Engineer: The target is a DUF5648 domain-containing protein from Stereum hirsutum: MQGDIFCDPESAFTAFYRAYNGPTVDHFYTTSVTELDNAVNQLGYSAEGITRRVLTAESACPYIKSEPLYRAYSTTAFDHFYTTSESEWNNAIVNLGYNREGIAGYVYADQVCDSIPLFRTYGAAGTDYFYTANEQEYDGVVEGGFADEGIVGYILPA

The starting design is a minibinder of 92 residues: QDLKDMTPSEARAQLLRAMDEAIKDGAISASDKVDIMKSLHDDYMKDMKSRLGPDGKLSPKAQAKANAKFKAKLIKALQKILKLLRRKRRRQ

Predicted starting complex, target first:
């Protein structure tokens, strides 16, 4: 019993979809098929599949720490921004012209239960926050000039 | 690069850079930049909404028209900022 780590069941996770808008240079992530369909059909986004899977709520496992992944959107940067840091989220709202859009999902705070890093990068030329769990994608955008902003949290592989 | 040959994303990047230079030169304020970008954002979203078909979707043709109008507005804003920079620098 002490040697076993209790992990959340498969039913606790859902797909974290990604979409991209070329004209505005914005990556948008959501677990909501309704939001995704609206972005694609009405807002000029192209669907880019699933990033991986996120928790739909805080982990029910007593030994596992999870955190909300907060979302914000700036009508001046044309940019969606995601963070687990409430202080970063508040700063984006108060000082950087973002508007709150609630919680996009939940992520593990530590690398547990076969989870993998969700990386954050930032492209200043397009004012674009880009998130990926694909290491080749991450390496490519950093080599291409995106700032490496480290790991936001840990999410489930496909 | 000729302004007319830019993509919308290239035009937006140049506009952002020009506004940052104009802020440094005192030709516009940071608040002016916020207002300009918000207006461009709201106009683009409103224009796309106005082009929705009966099925509630943007056709590829409607999207292309919205993108062309968005690019034209970005270029117009860029040209205005560049004119302000030229005037400010001549006086200095």

Where do they meet?

Analyst: The structures and binding outcomes here are all computer predictions, not measurements. The binder's three helices cover a site that includes target P23, T24, Y73, T75 to F78, G126 and T127. The loop between binder helices 2 and 3 lies against target N41 and Q42.

Engineer: The first round is L58D in that loop. The leucine rests against target Q42, and its backbone hydrogen-bonds to that of target N41. What happens?

Analyst: It comes out far behind in the prediction. The aspartate has no stable contact with the target, and binder G56 and K57 lose theirs too. Putting a short, charged group in place of leucine probably unsettles this stretch of loop. The starting sequence remains the working design.

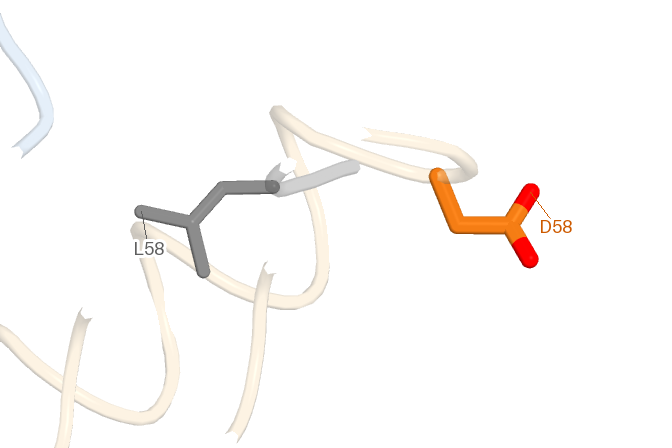
L58D with the old binder overlaid on the new pose, old side chain gray and new orange; target residues, blue in close-ups, are too distant to appear here. Dashes in these pictures mark polar contacts in a single prediction; the text follows the consensus of the predictions, so the two can differ.

Engineer: What about H41N in helix 2? The histidine hydrogen-bonds to target Y73 and lies against Y73, T75 and F78.

Analyst: That is predicted to weaken binding greatly, and the variant cannot be placed reliably on the target. Asparagine can form hydrogen bonds, but it probably cannot fill the space beside those aromatic residues as the histidine ring does.

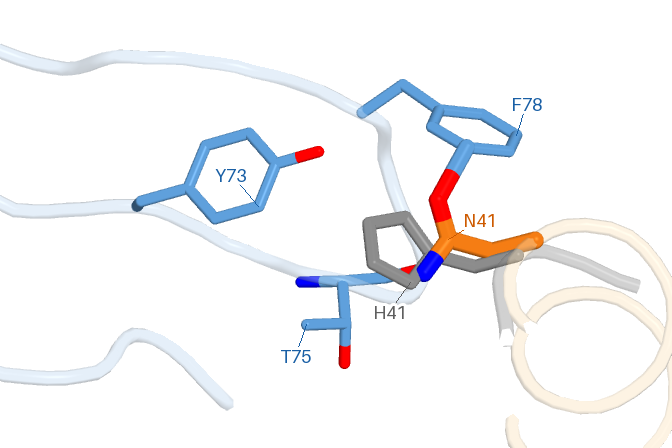
H41N with target Y73, T75 and F78.

Engineer: Next come R12M, M37E and K57Q together. Binder R12, in helix 1, hydrogen-bonds to target T127 and the backbones of A77 and G126, and touches F78. Binder M37, in helix 2, meets target T76 and F78, while binder K57 meets target N41.

Analyst: This variant is expected to be a much weaker binder, and it has no dependable pose. Removing the arginine's hydrogen-bond donors could be costly, as could putting a negative charge beside target F78, but the round cannot separate the replacements.

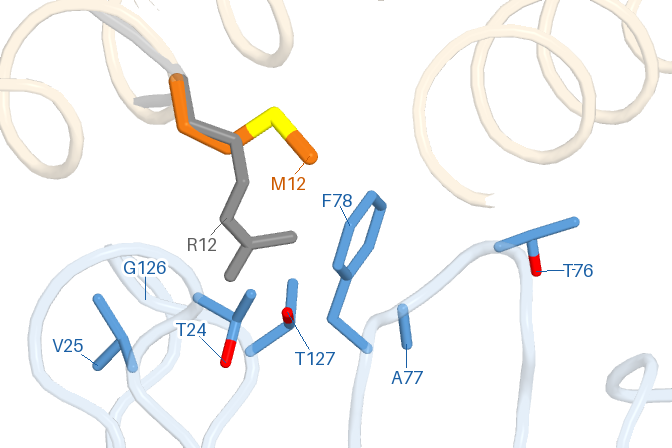
R12M overlaid on the earlier design's pose, with target T24, V25, T76, A77, F78, G126 and T127.

Engineer: And M37H alone, changing the methionine that lies across target T76 and F78?

Analyst: It falls behind in the prediction. The histidine still touches target T76 and adds a hydrogen bond to its backbone, but loses F78. Flexible, nonpolar contact with that ring seems to be worth more than the new bond.

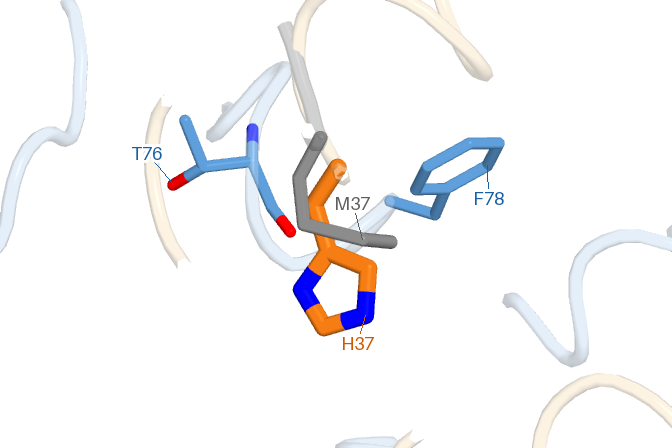
M37H beside target T76 and F78.

Engineer: One turn earlier in helix 2, binder V34 touches target T76. How does V34H do?

Analyst: It is predicted to strengthen binding, so H34 enters the working design. The histidine touches the same target T76. A broader, more polar side chain may suit that threonine, though the contacts alone do not explain the gain.

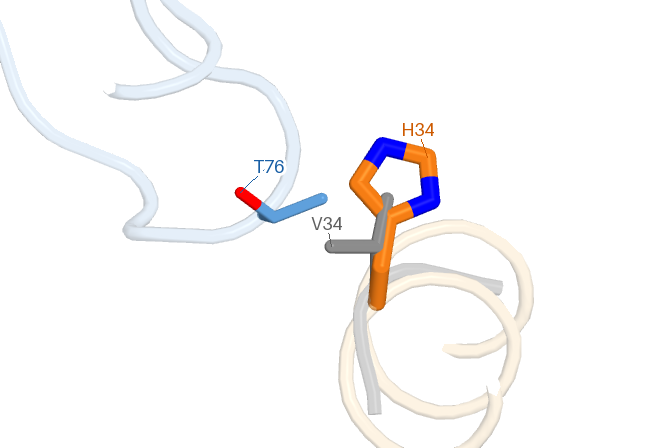
V34H beside target T76.

Engineer: In helix 1, binder A13 only grazes target A125. What does A13L do?

Analyst: The prediction puts it far behind the working design. The leucine does settle against target A125, so the contacts give no clear reason for the loss. There may be too little room for its bulk without straining the fit.

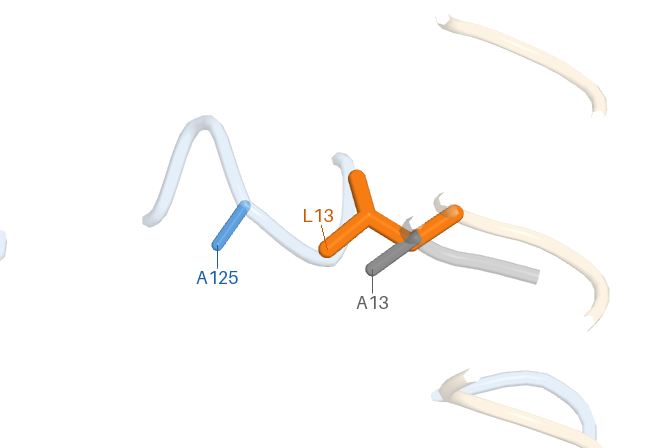
A13L beside target A125.

Engineer: Back in the loop, what about L58I? The leucine has its backbone bond to target N41 and its contact with Q42.

Analyst: Expect a weaker binder. Isoleucine keeps the backbone bond but loses the contact with target Q42. Both side chains are hydrophobic and equal in size, so shape is the likely cause: isoleucine branches closer to the backbone.

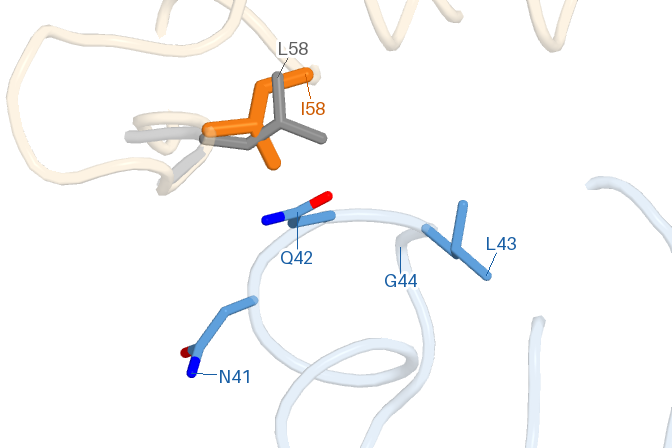
L58I with target N41, Q42, L43 and G44.

Engineer: This round combines H34T, H41L and L58Y. Binder H34 touches target T76, binder H41 meets target Y73, T75 and F78, and binder L58 meets target N41 and Q42.

Analyst: Together they are predicted to weaken binding sharply, with no trustworthy pose to inspect. Leucine at binder position 41 cannot supply the side-chain hydrogen bond to target Y73, which may contribute, but any of the three could be responsible.

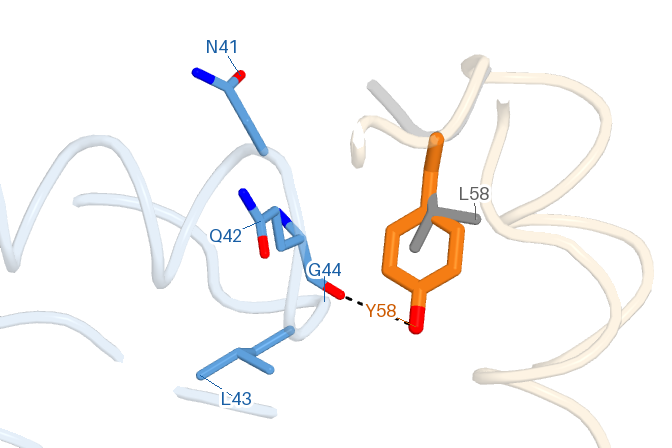
L58Y with target N41, Q42, L43 and G44.

Engineer: How about P8A, R12K and Q63K? Binder P8, in helix 1, rests on target P23. Binder R12 bonds to target A77, G126 and T127 beside F78, and binder Q63, in helix 3, just brushes target G44.

Analyst: The combination comes out ahead in the prediction, and all three join H34 in the working design. Binder A8 still meets target P23. Binder K12 keeps the arginine's contacts and adds a hydrogen bond to the backbone of target T24. Binder K63 lies against target G44, bonding to its backbone and to S46. Elsewhere, binder A13 now sits against target A125, and binder Y44 bonds to target N21. The lysines' charged tips plausibly suit these oxygen-rich spots, though no single replacement can take the credit.

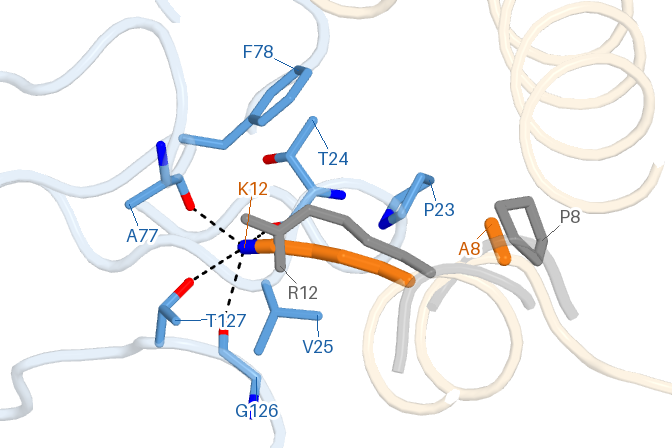
R12K and P8A with target P23, T24, V25, A77, F78, G126 and T127.

Engineer: Binder L16, in helix 1, makes only glancing contact with target A125 and T127. What comes of L16I?

Analyst: Predicted binding is about level, and the working design keeps leucine. The isoleucine just skims target T127. This position is probably too peripheral for the change in branching to matter.

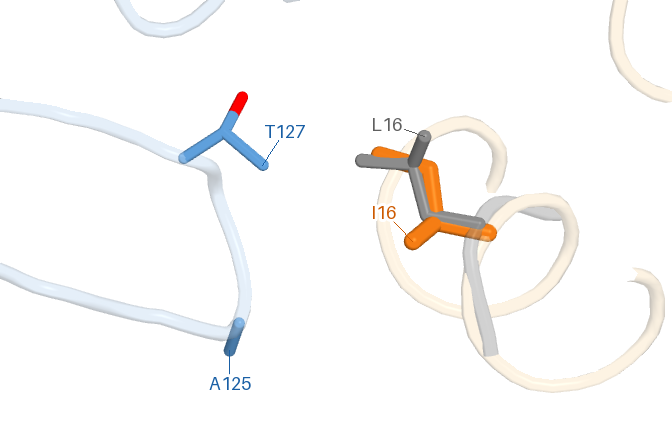
L16I near target A125 and T127.

Engineer: And K38Y in helix 2, where the lysine scarcely reaches target T75 and T76?

Analyst: The prediction is essentially unchanged, so K38 stays. The tyrosine makes fuller contact with target T75, but that apparently offers no net advantage over lysine.

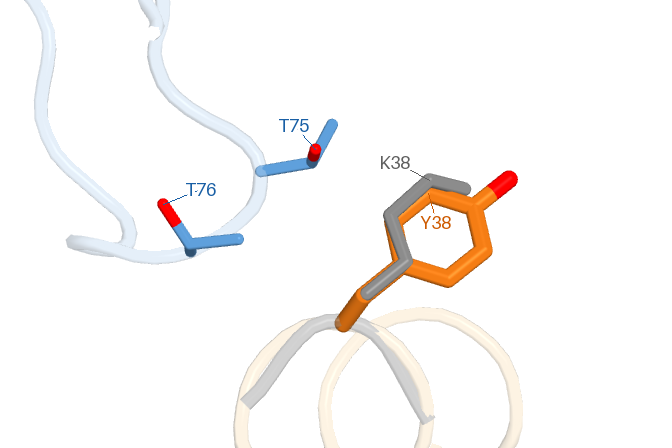
K38Y near target T75 and T76.

Engineer: Binder F70, in helix 3, lies against target P23, T24 and F78 in the working design. What happens with F70E?

Analyst: It is expected to be a far weaker binder, and its placement on the target is uncertain. Glutamate removes the ring and would bring a charge against proline and phenylalanine, where shedding its water is likely to be costly.

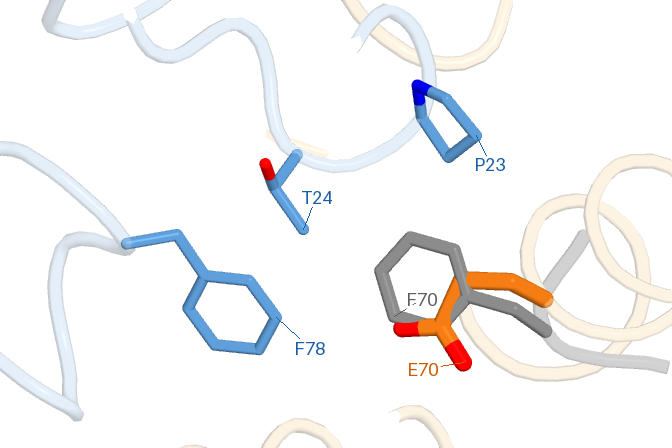
F70E with target P23, T24 and F78.

Engineer: Then there is K12V. The lysine touches target F78 and hydrogen-bonds to T127 and the backbones of T24, A77 and G126.

Analyst: Predicted binding drops steeply, and no reliable pose emerges. Valine is short and has no side-chain donor, so it presumably leaves that whole group of target oxygens without a partner from the binder.

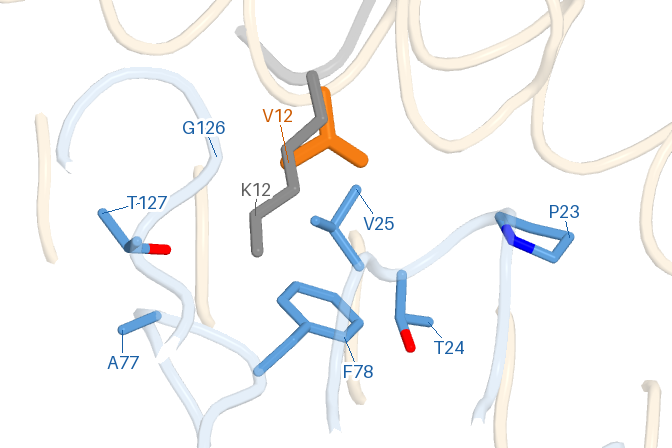
K12V overlaid on the earlier design's pose, with target P23, T24, V25, A77, F78, G126 and T127.

Engineer: What about K12R, H41N and N67Q together? Binder K12 has the network just described, binder H41 meets target Y73, T75 and F78, and binder N67, in helix 3, touches target P23.

Analyst: That set lands far behind in the prediction. The arginine touches target T24 without bonding to it and leaves F78. The new asparagine bonds to the backbone of target T75 but loses Y73, while the glutamine still meets target P23. Binder A13, M37 and Y44 also lose their links to target A125, F78 and N21, respectively. H41N is a reasonable suspect, given its effect alone on the starting design, but the others may contribute.

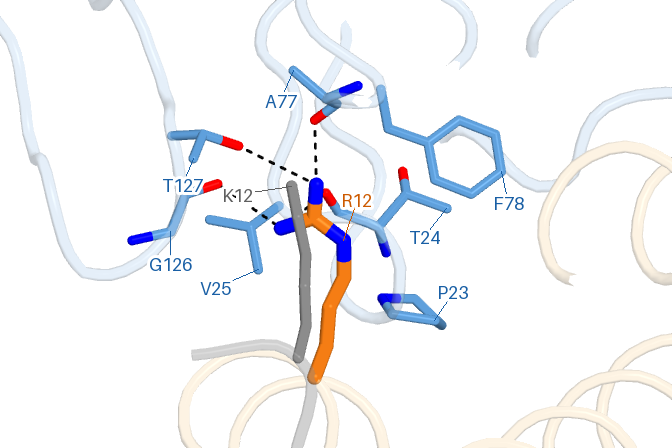
K12R with target P23, T24, V25, A77, F78, G126 and T127.

Engineer: How does F70M fare, with methionine replacing the ring that sits on target P23, T24 and F78?

Analyst: It is predicted to weaken binding by a wide margin. Methionine reaches target P23 and F78 but not T24, and binder K12 loses its bond to target T127. Being hydrophobic seems insufficient here; the broad, rigid ring may also help hold the neighboring contacts in place.

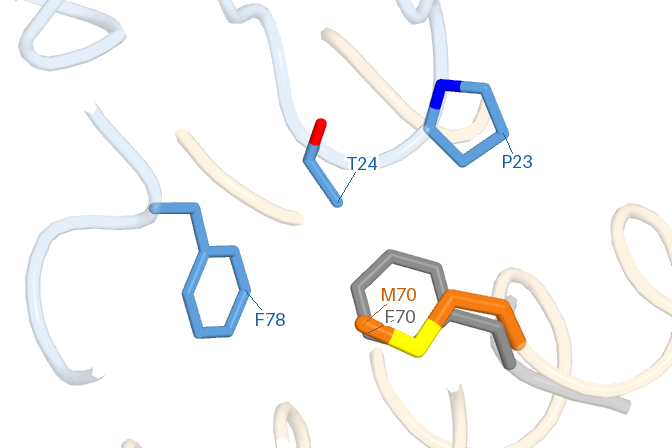
F70M with target P23, T24 and F78.

Engineer: And F70Q, at that same contact with target P23, T24 and F78?

Analyst: It trails far behind in the prediction, without a convincing pose. Glutamine is neutral, so charge alone cannot explain the losses at this position. Glutamate, methionine and glutamine all lack the aromatic ring, which is the likeliest common cause.

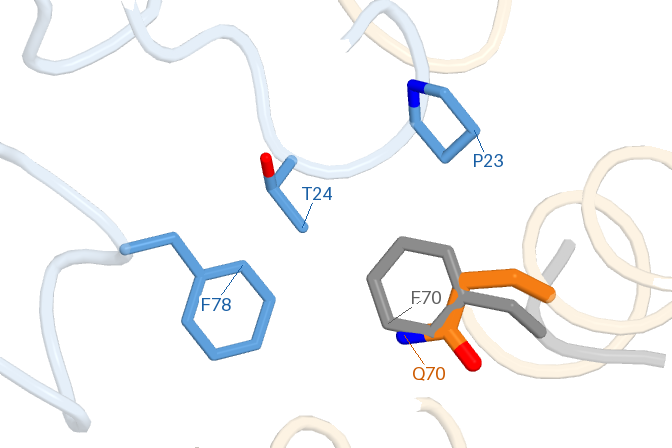
F70Q with target P23, T24 and F78.

Engineer: Binder S9, in helix 1, lightly brushes target G22, P23 and V25. What does S9A do?

Analyst: It is expected to be a stronger binder and becomes the working design. Alanine brushes the same residues just as lightly, so the contacts do not account for the gain. It favors helices more than serine does and may steady helix 1.

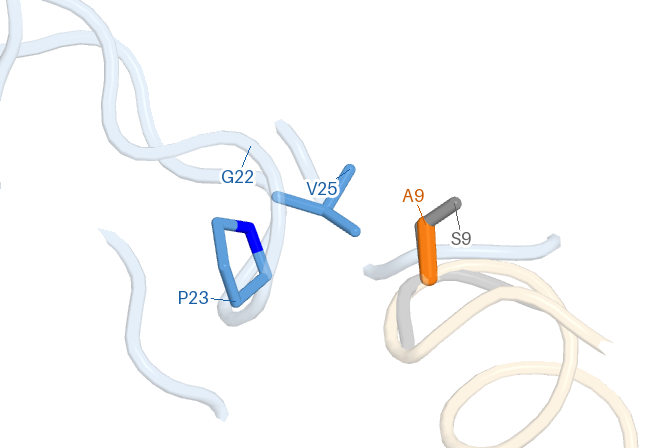
S9A near target G22, P23 and V25.

Engineer: Which design is best overall?

Analyst: The one carrying P8A, S9A, R12K, V34H and Q63K. It comes out far ahead of the start in the prediction, with a confidently modelled interface. Its sequence is: QDLKDMTAAEAKAQLLRAMDEAIKDGAISASDKHDIMKSLHDDYMKDMKSRLGPDGKLSPKAKAKANAKFKAKLIKALQKILKLLRRKRRRQ

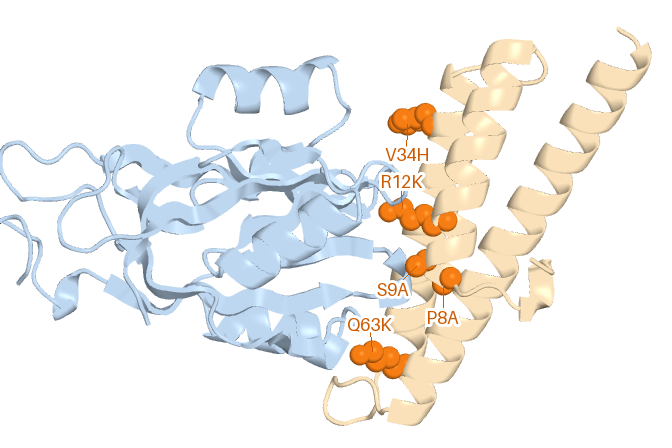
The whole final complex, with the target pale blue, the binder pale orange and side chains that differ from the start as orange spheres.

Engineer: So what does this target want from a binder?

Analyst: The predictions favor a close fit around target F78, supplied by binder positions 12, 37, 41 and 70. Position 12 calls for a long, positively charged donor that reaches the target's backbone oxygens; the best design uses lysine. Position 41 favors histidine, which combines ring contact with a hydrogen bond to target Y73. Position 70 favors phenylalanine across target P23, T24 and F78, and position 37 favors flexible, nonpolar methionine.

In the binder's loop, leucine at 58 appears to secure the contacts with target N41 and Q42. Around the edges, the predictions favor binder H34 and small alanines at 9 and 13, while A8 and K63 have support only in combination with K12. Binder positions 16 and 38 each tolerate the one replacement tried.

On this evidence, avoid removing the rings at binder positions 41 and 70, putting a nonpolar residue at 12, adding bulk at 13, or placing aspartate or isoleucine at 58. Be wary, too, of gaining a hydrogen bond at the cost of contact with target F78.